Substitutions in a nanobody against a plant SSRP1/POB3 domain

The target was the FACT complex subunit SSRP1/POB3 N-terminal PH domain-containing protein from Mesangiospermae, possibly a single domain of it: MLCLVAMEIRGRKNPGQLKIFSGGILWKKQGGGKAVEVDKADIVGVTWMKVPKTNQLGVQIKDGLYYKFIGFRDQDVTSLTNYFQNTCGLTPAEKQLSVSGRNWGEVDLSGQ

The starting nanobody, numbered sequentially rather than by an antibody scheme, was: EVQLVESGGGLVQAGGSLRLSCVASGITVRTSVLAWYRQPPGNERDWVATINGENLAYADSVKGRFTVSRDNAKNTLYLQMNSLEPEDTATYYCWDFALDIWGQGTLVTVSS

This is the structural model for those sequences.
């Protein structure tokens, strides 16, 4: 399964591709130069954030790392939720904010 | 308004136990991805544990000694800390992953 989604890094949206595997998830930056691979065993928390026009995925990793992905369609939410449940044993938490001003780009990616 | 309020910290002898509480308002503890972090004096915040649904994950340094639980009726997250060691001395924080909201912290001091 392939999703065209941005990863947020230090407040900046980086377009790319997310793929899921039986062993975890892989994100590659559009145009090359950066890839993030996450072993499913290292994932400790998963959250969907519904905002105006899109869905955002938060993936918390053990040892304080986390990644935030932006630009999922509603049908992607269903498919990825099934993946996390069936492959990772995690039911994503779901949040819906009435305020679109909660910008994931303003979140500190250093784990604070 | 979302708030997380930690309590239960104090001075305890090595080998002792404490239970910390994180009372939440504005969110539902049962359906949130919540974590405990700690900040030792003069150091950065370190991940301690995460609860996501029925899944619990712990840092290696606390496995077997610390237990996360929640009381849904009181909308409260707990951290039971047993067999405390001087290196567990820190300010302990509750964190909501999706919203990136922290409590004010509660200080735990473990003396030998």
């Amino acid at each position: 399964m392939l999703c065209l989604v941005a990863m947020e890094i230090r407040g900046r949206k980086n377009p790319g591709q997310l793929k899921i595997f039986s062993g975890g998830i892989l994100w590659k930056k559009q145009g090359g130069g950066k890839a993030v691979e996450v072993d499913k065993a290292d994932i400790v928390g998963v959250t969907w954030m519904k905002v105006p026009k899109t869905n955002q995925l938060g993936v918390q990793i053990k040892d304080g790392l986390y990644y935030k992905f932006i630009g999922f369609r509603d049908q992607d939410v269903t498919s990825l939720t099934n993946y996390f449940q069936n492959t990772c044993g995690l039911t994503p938490a779901e949040k819906q904010l009435s305020v679109s001003g909660r910008n994931w780009g303003e979140v500190d990616l250093s784990g604070q | 308004e979302v708030q997380l309020v930690e309590s239960g910290g104090g001075l305890v002898q090595a080998g002792g136990s404490l239970r910390l509480s994180c009372v939440a308002s504005g969110i539902t503890v049962r359906t949130s991805v919540l974590a405990w972090y700690r900040q030792p004096p003069g150091n950065e915040r370190d991940w301690v544990a995460t609860i996501n649904g029925e899944n619990l994950a712990y840092a290696d340094s606390v496995k077997g000694r610390f237990t996360v639980s929640r009381d849904n009726a009181k909308n409260t997250l707990y951290l039971q800390m047993n067999s405390l060691e001087p290196e567990d001395t820190a300010t302990y924080y509750c964190w909501d992953f999706a919203l990136d909201i922290w409590g004010q912290g509660t200080l735990v001091t473990v003396s030998s």

All structures and outcomes described here were computational predictions of the interface, not measurements.

Round 1 tried D100W in the binder's CDR3, where the aspartate had no consistent contact with the target. The prediction was that, should D100W be adopted, the target would be held about equally tightly. The tryptophan lay against target Y66 and binder Y37 gained a hydrogen bond to target Q60, but binder W95 lost its own contact with Y66, so the changes may have cancelled. The starting design remained the running best.

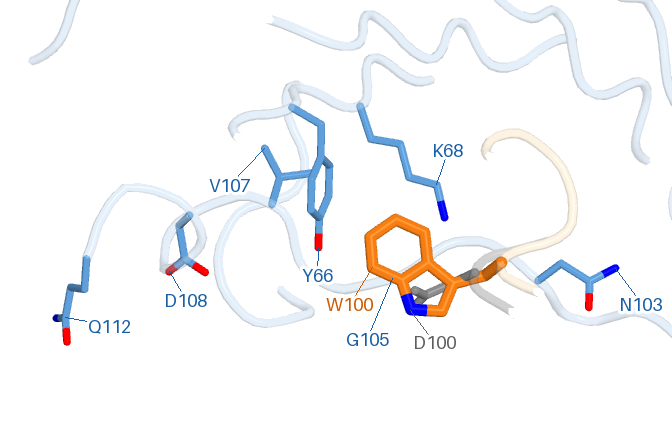
D100W near target Y66, K68 and N103, with the old side chain gray, the new one orange and target residues blue. Dashes in these pictures mark polar contacts in a single prediction; a bond that most other predictions lack is treated as absent in the text.

Round 2 tested L99Y, also in CDR3, where the leucine only grazed target M49 and R102. Were the binder to take on L99Y, the modelled result would be an improvement in binding, and it was carried forward. The tyrosine rested on target M49 and K95 and hydrogen-bonded to the backbone of Q96. Elsewhere, binder V33 met target T47 and binder Y37 bonded to target Q60. The larger, polar-tipped ring probably covered strand surface that leucine had hardly reached.

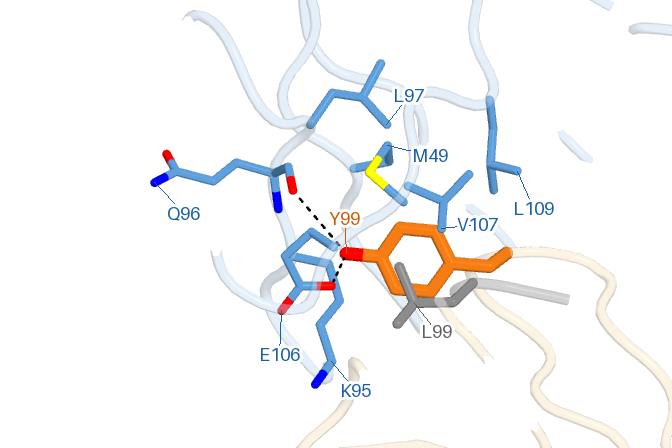
L99Y with target M49, K95, Q96 and L97.

Round 3 made W95L, replacing a CDR3 tryptophan that leaned on target Q60 and Y66. In terms of predicted binding, W95L made the binder inferior to the running best. The leucine kept no lasting contact, and binder V33 came away from target T47. Leucine was probably too small to span the gap that the indole had filled.

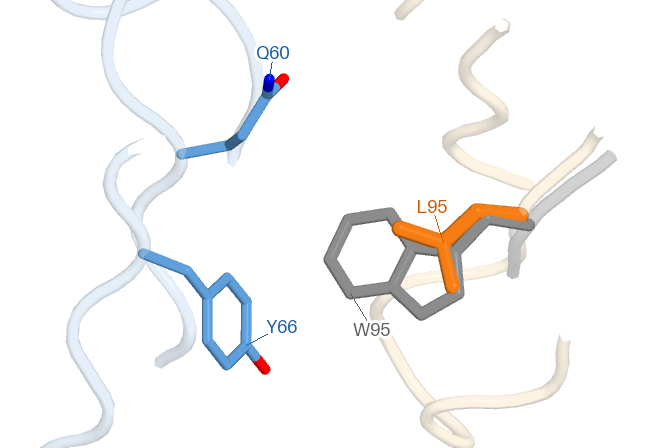
W95L with target Q60 and Y66.

Round 4 tried T50V in CDR2, where the threonine touched target V44 and Q60 and hydrogen-bonded to Q60. The binder bearing T50V was predicted to engage the target far less tightly than the running best did. No reliable binding arrangement emerged. Valine has nearly the shape of threonine but lacks its hydroxyl, which pointed to the bond with Q60 as the important feature.

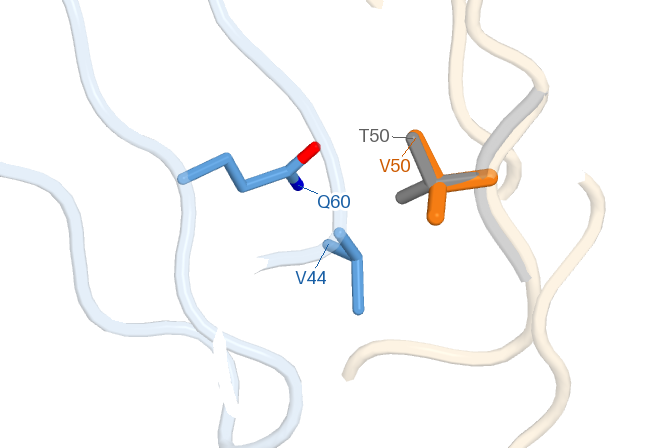
T50V laid onto the earlier design's pose, with target V44 and Q60.

Round 5 tested A98T in CDR3, where the alanine sat against target T47 and K95. Should A98T be adopted, the target was expected to be held about as tightly as before. The threonine kept both contacts and also reached target M49. There seemed to be room for a slightly larger side chain but little reward for it, and A98 was retained.

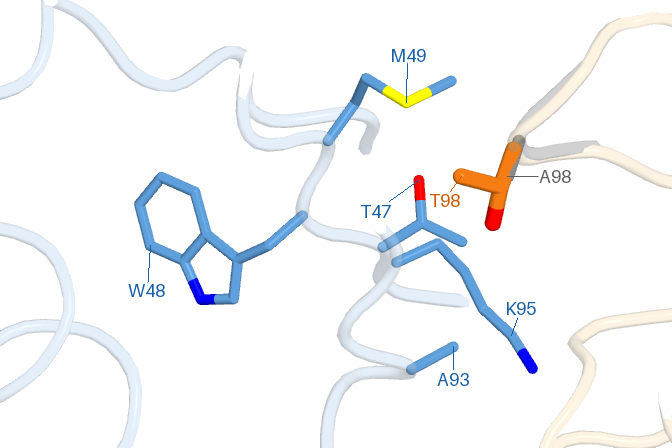
A98T with target T47, M49 and K95.

Round 6 made N52L in CDR2. The asparagine lay against target G45 and L90 and hydrogen-bonded to the backbone of V46 and T91. Were the binder to take on N52L, the computed result would be a large loss of binding. The variant could not be placed on the target with confidence. An amide can both donate and accept hydrogen bonds, and leucine, though similar in size, would presumably have left those backbone groups without a partner.

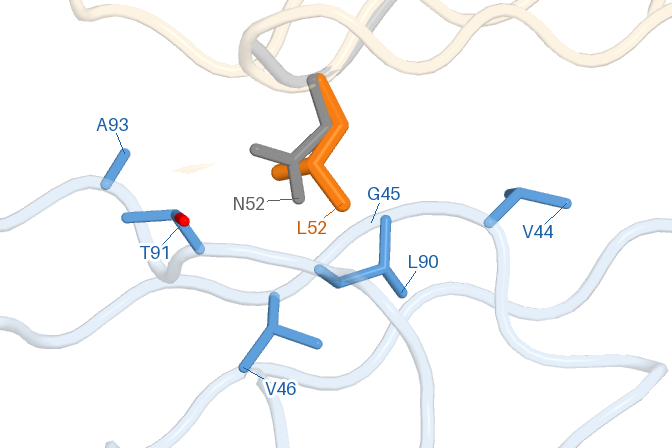
N52L laid onto the earlier design's pose, with target G45, V46, L90 and T91.

Round 7 tried F97L in CDR3, where the phenylalanine covered target T47, G58, V59, Q60 and Y66. For predicted binding, F97L made the binder superior to the running best, and it was kept alongside L99Y. The leucine gave up V59, held the other contacts and added G45 and V46. Binder Y99 also reached target N103, while binder V33 left target T47. Glycines leave a shallow hollow on a sheet, and an aliphatic side chain may have settled into this one better than a rigid ring.

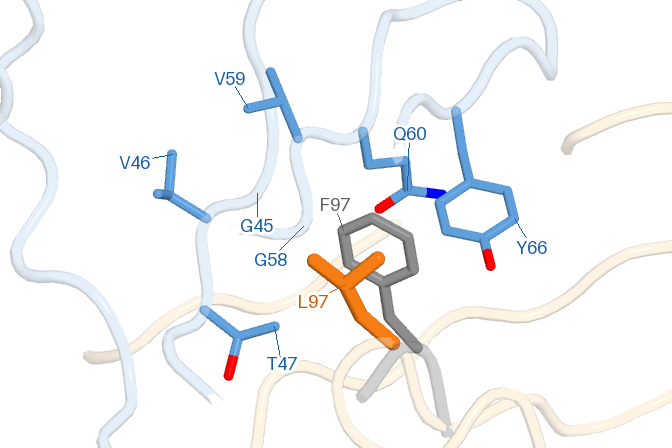
F97L with target G45, V46, T47, G58, Q60 and Y66.

Round 8 combined T28W+T50H+Y99H. Binder T28, in CDR1, had a hydrogen bond to target E106, and T50 had its contacts with V44 and Q60. Binder Y99 lay across the target's M49, K95, L97, N103 and G105, bonding to the backbone of Q96 and G105. The binder bearing all three was modelled as engaging the target far less tightly than the running best did. Its position on the target was uncertain. Losing the T50 hydroxyl could have been enough, given round 4, but the three effects could not be separated.

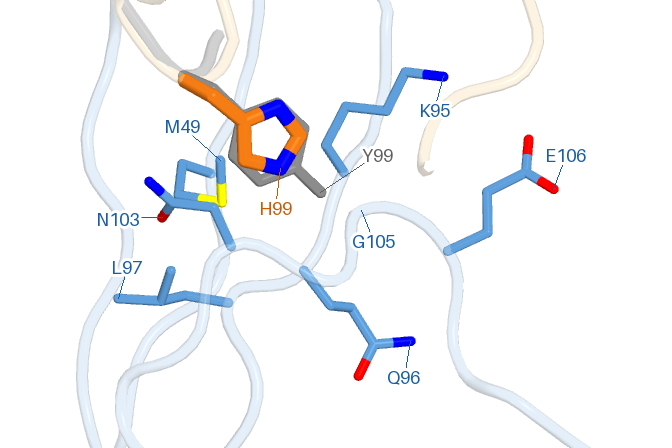
Y99H laid onto the earlier design's pose, with target M49, K95, Q96, L97, N103 and G105.

Round 9 combined S32D+N55D+L97R. Binder S32, in CDR1, hydrogen-bonded to target K95, N55 in CDR2 touched target L90, and binder L97 filled the hollow around target G45 and G58. Should this set be adopted, the prediction was that the target would be held much more weakly. No dependable complex was obtained. Placing charges against the hollow and against L90 was plausibly costly, whatever an aspartate might have gained near K95, though no substitution was tested alone.

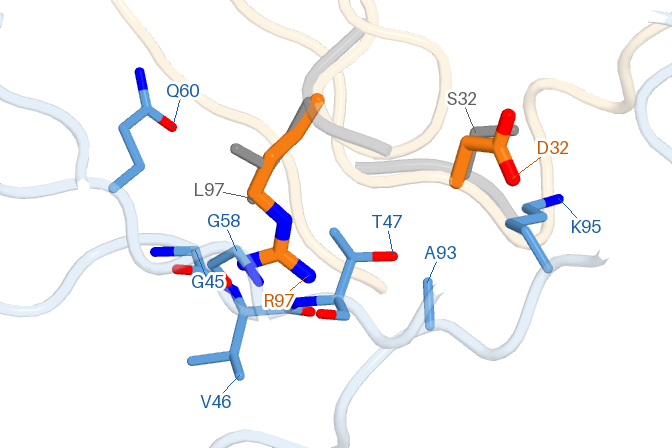
L97R and S32D laid onto the earlier design's pose, with target G45, T47, G58, Q60 and K95.

Round 10 tested S32P, at the same serine that bonded to target K95. Were the binder to take on S32P, a large loss of binding would be expected. The proline merely brushed target A93 and K95, and binder Y99 lost touch with target N103. The missing hydrogen bond was a likely cause, although proline may also have distorted CDR1.

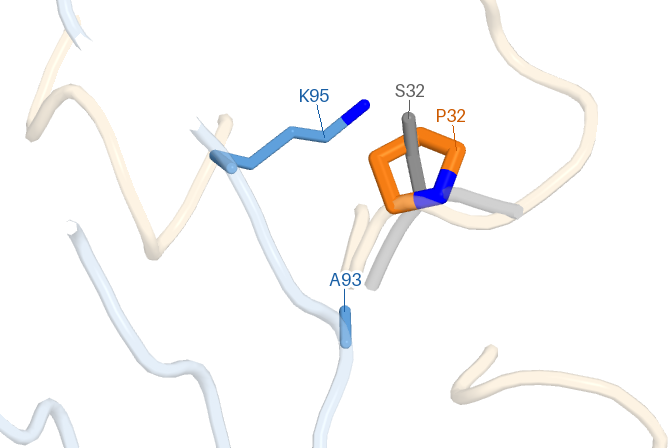
S32P with target A93 and K95.

Round 11 tried T50A, returning to the threonine that touched target V44 and bonded to Q60. In terms of modelled binding, T50A left the binder far inferior to the running best. The alanine kept V44 but lost Q60 altogether. Binder V33 gained a contact with target G45 and binder Y37 a bond to the G64 backbone, while Y99 lost target N103. Together with T50V, this suggested that nonpolar contact could not replace the hydroxyl.

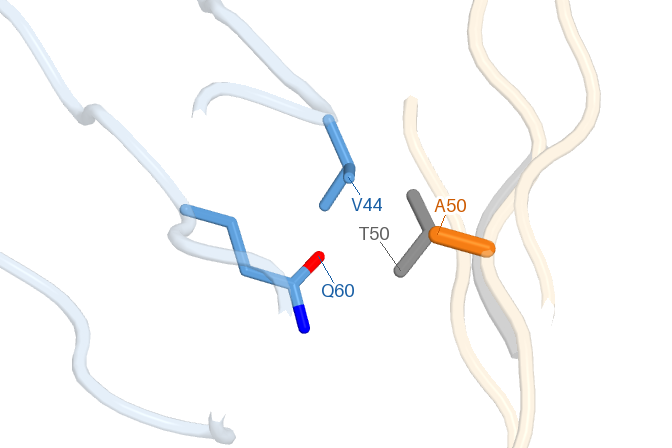
T50A with target V44 and Q60.

Round 12 made L97Y, at the binder leucine seated on target G45, V46, T47, G58, Q60 and Y66. The binder bearing L97Y was computed to engage the target far less tightly than the running best did. The model gave no trustworthy placement. Since phenylalanine had been accommodated here, the added hydroxyl was the likely problem, either crowding the hollow or being buried without a partner.

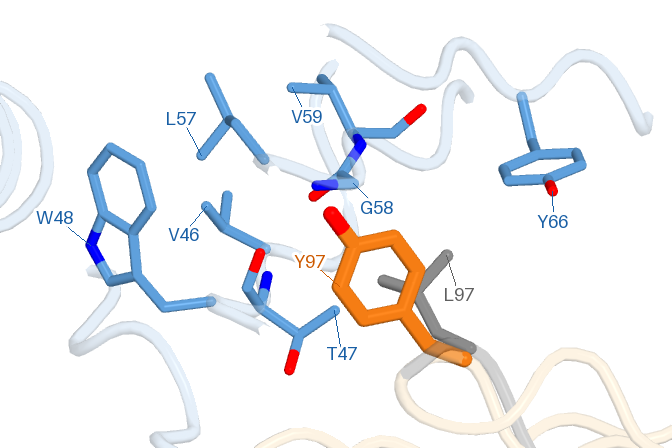
L97Y laid onto the earlier design's pose, with target V46, T47, G58, V59 and Y66.

Round 13 tested L97M at that same leucine in the hollow. Should L97M be adopted, the target would be held about equally tightly in the model. The methionine kept all of the leucine's contacts and added target V59, while binder V33 regained target T47 and binder Y37 bonded to the G64 backbone. A flexible nonpolar chain apparently suited the site too, but the extra contacts brought no clear benefit, and leucine stayed.

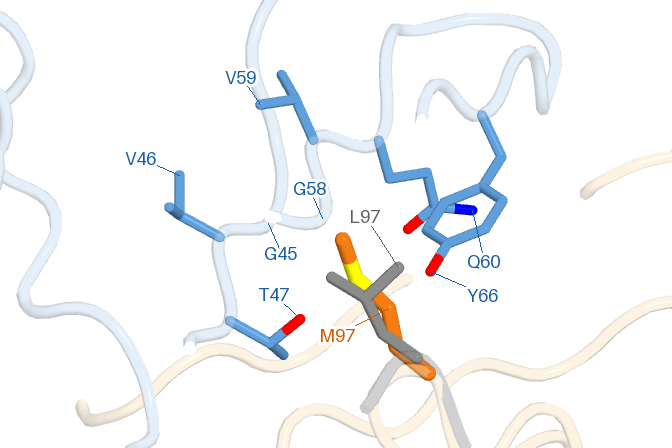
L97M with target G45, V46, T47, G58, V59, Q60 and Y66.

Round 14 tried W95R, at the binder tryptophan resting on target Q60 and Y66. Were the binder to take on W95R, the predicted result would be a severe loss of binding. No convincing binding mode was found. Arginine has reach, but it brings a charge and lacks the broad indole face. With W95L, this suggested that the position needed large, uncharged bulk.

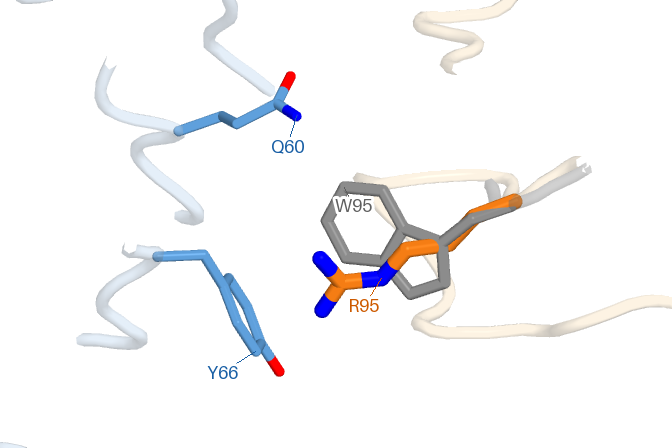
W95R laid onto the earlier design's pose, with target Q60 and Y66.

Round 15 made Y99I. The binder's tyrosine spanned target M49, K95, L97, N103 and G105, with bonds to the backbone of Q96 and G105. For expected binding, Y99I made the binder inferior to the running best. The isoleucine touched target M49, K95 and W104 but formed neither bond. Binder V33 gained target T47 and A93, and binder Y37 traded its packing against G64 for a backbone bond. Binder T31 lost a bond to target K95, and W95 lost target Q60. Like the original leucine, isoleucine probably lacked the ring's breadth and polar tip.

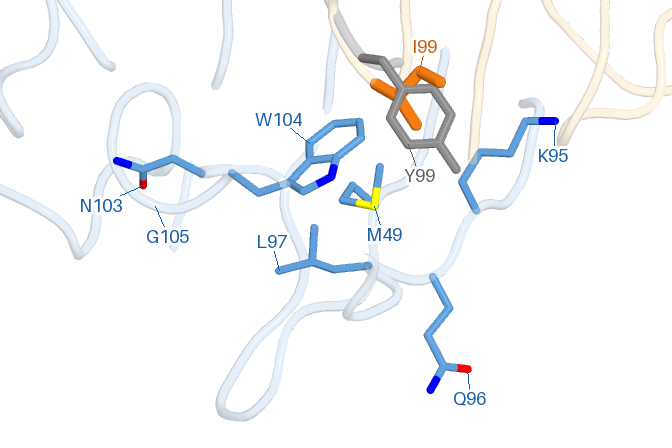
Y99I with target M49, K95, Q96, L97 and W104.

Round 16 combined A35S+N55H+D100N. Binder A35, in CDR1, only just reached target Q60, and N55 lay against target L90. Binder D100 by this point both touched and hydrogen-bonded to target Y66. The binder bearing all three was predicted to engage the target more tightly than the running best did, and the set was carried forward. S35 made a new hydrogen bond to Q60, H55 stayed on L90, and N100 kept both interactions with Y66, while Y99 lost target N103. The added bond was a plausible contributor, as was removing a charge beside Y66, but none of the three could be credited alone.

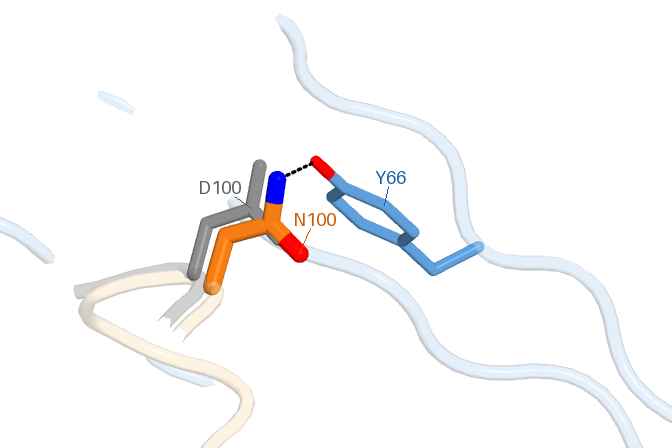
D100N with target Y66.

Round 17 tested G26S in CDR1, where the glycine made no persistent contact with the target. Should G26S be adopted, the computed hold on the target would be about as tight as before. The serine made no persistent contact either, so the position probably lay outside the working interface. G26 was retained.

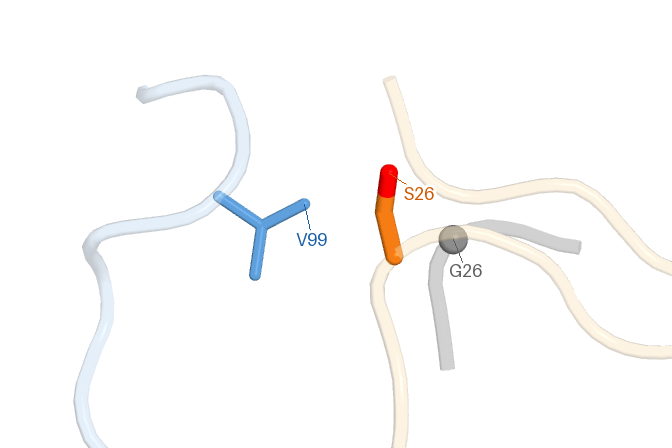
G26S with target V99.

Round 18 combined T28L+S32E+S35K, all in CDR1. Binder T28 now only skimmed target K95, S32 hydrogen-bonded to K95, and S35 hydrogen-bonded to target Q60. Were the binder to take on this set, the expected result would be a large loss of binding. Its placement could not be resolved with confidence. Long charged chains may not have fitted where small hydroxyls had made close bonds, although the individual effects were unknown.

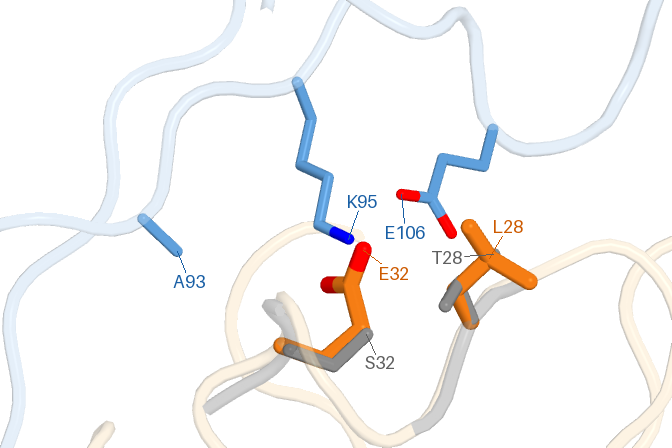
S32E and T28L laid onto the earlier design's pose, with target A93, K95 and E106.

Round 19 tried Y99K, with the binder's tyrosine now resting on target M49, K95, L97 and W104. In terms of predicted binding, Y99K made the binder far inferior to the running best. The binder shifted on the target, and the lysine only grazed target Q96. Binder T31 and S32 lost their bonds to target K95, and binder N52 left target G45. A positive charge beside K95, in place of a ring on a largely nonpolar patch, probably drove the movement.

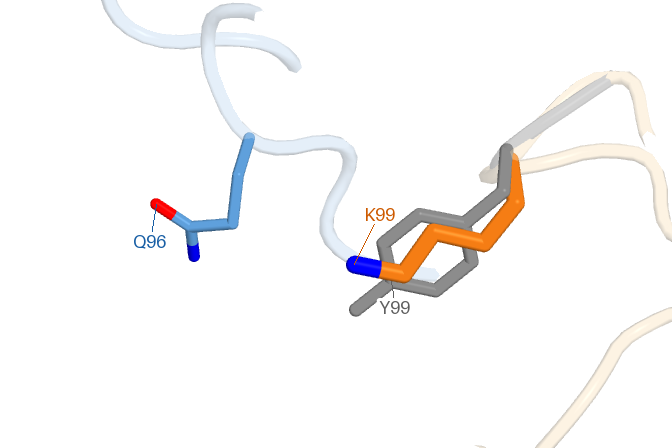
Y99K, with the old binder laid onto the new pose, and target Q96.

The overall best was the design from round 16, carrying A35S+N55H+F97L+L99Y+D100N. It was predicted to bind far better than the start, with a confidently modelled interface, and its sequence was: EVQLVESGGGLVQAGGSLRLSCVASGITVRTSVLSWYRQPPGNERDWVATINGEHLAYADSVKGRFTVSRDNAKNTLYLQMNSLEPEDTATYYCWDLAYNIWGQGTLVTVSS

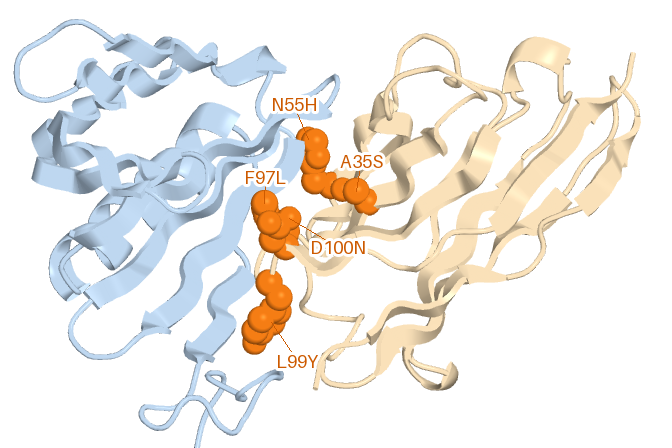
The whole final complex, with the target pale blue, the binder pale orange and side chains that differ from the start shown as orange spheres.

The predictions favored a binder that covered the target's strands with uncharged side chains and satisfied the polar groups among them. The hollow around target G45, T47 and G58 preferred leucine or methionine at binder 97, accepted phenylalanine less well and fared badly with tyrosine. The surface of target Q60 and Y66 favored tryptophan at binder 95, and the patch around target M49 and K95 favored tyrosine at binder 99 over leucine, isoleucine or lysine. Binder W47 and A57 against target V44, and H55 against L90, added to this cover, though none was varied alone.

The favored polar partners were small and neutral. Binder T50 bonded to target Q60, joined by S35 and Y37, binder N52 to the backbone of target V46 and T91, binder T31 and S32 to target K95, and binder N100 to target Y66. The predictions argued against removing the hydrogen-bonding groups at 32, 50 or 52, shrinking 95, or placing positive charge at 95 or 99. The substitutions tried singly at binder 26, 98 and 100 made little predicted difference, even where they added a contact.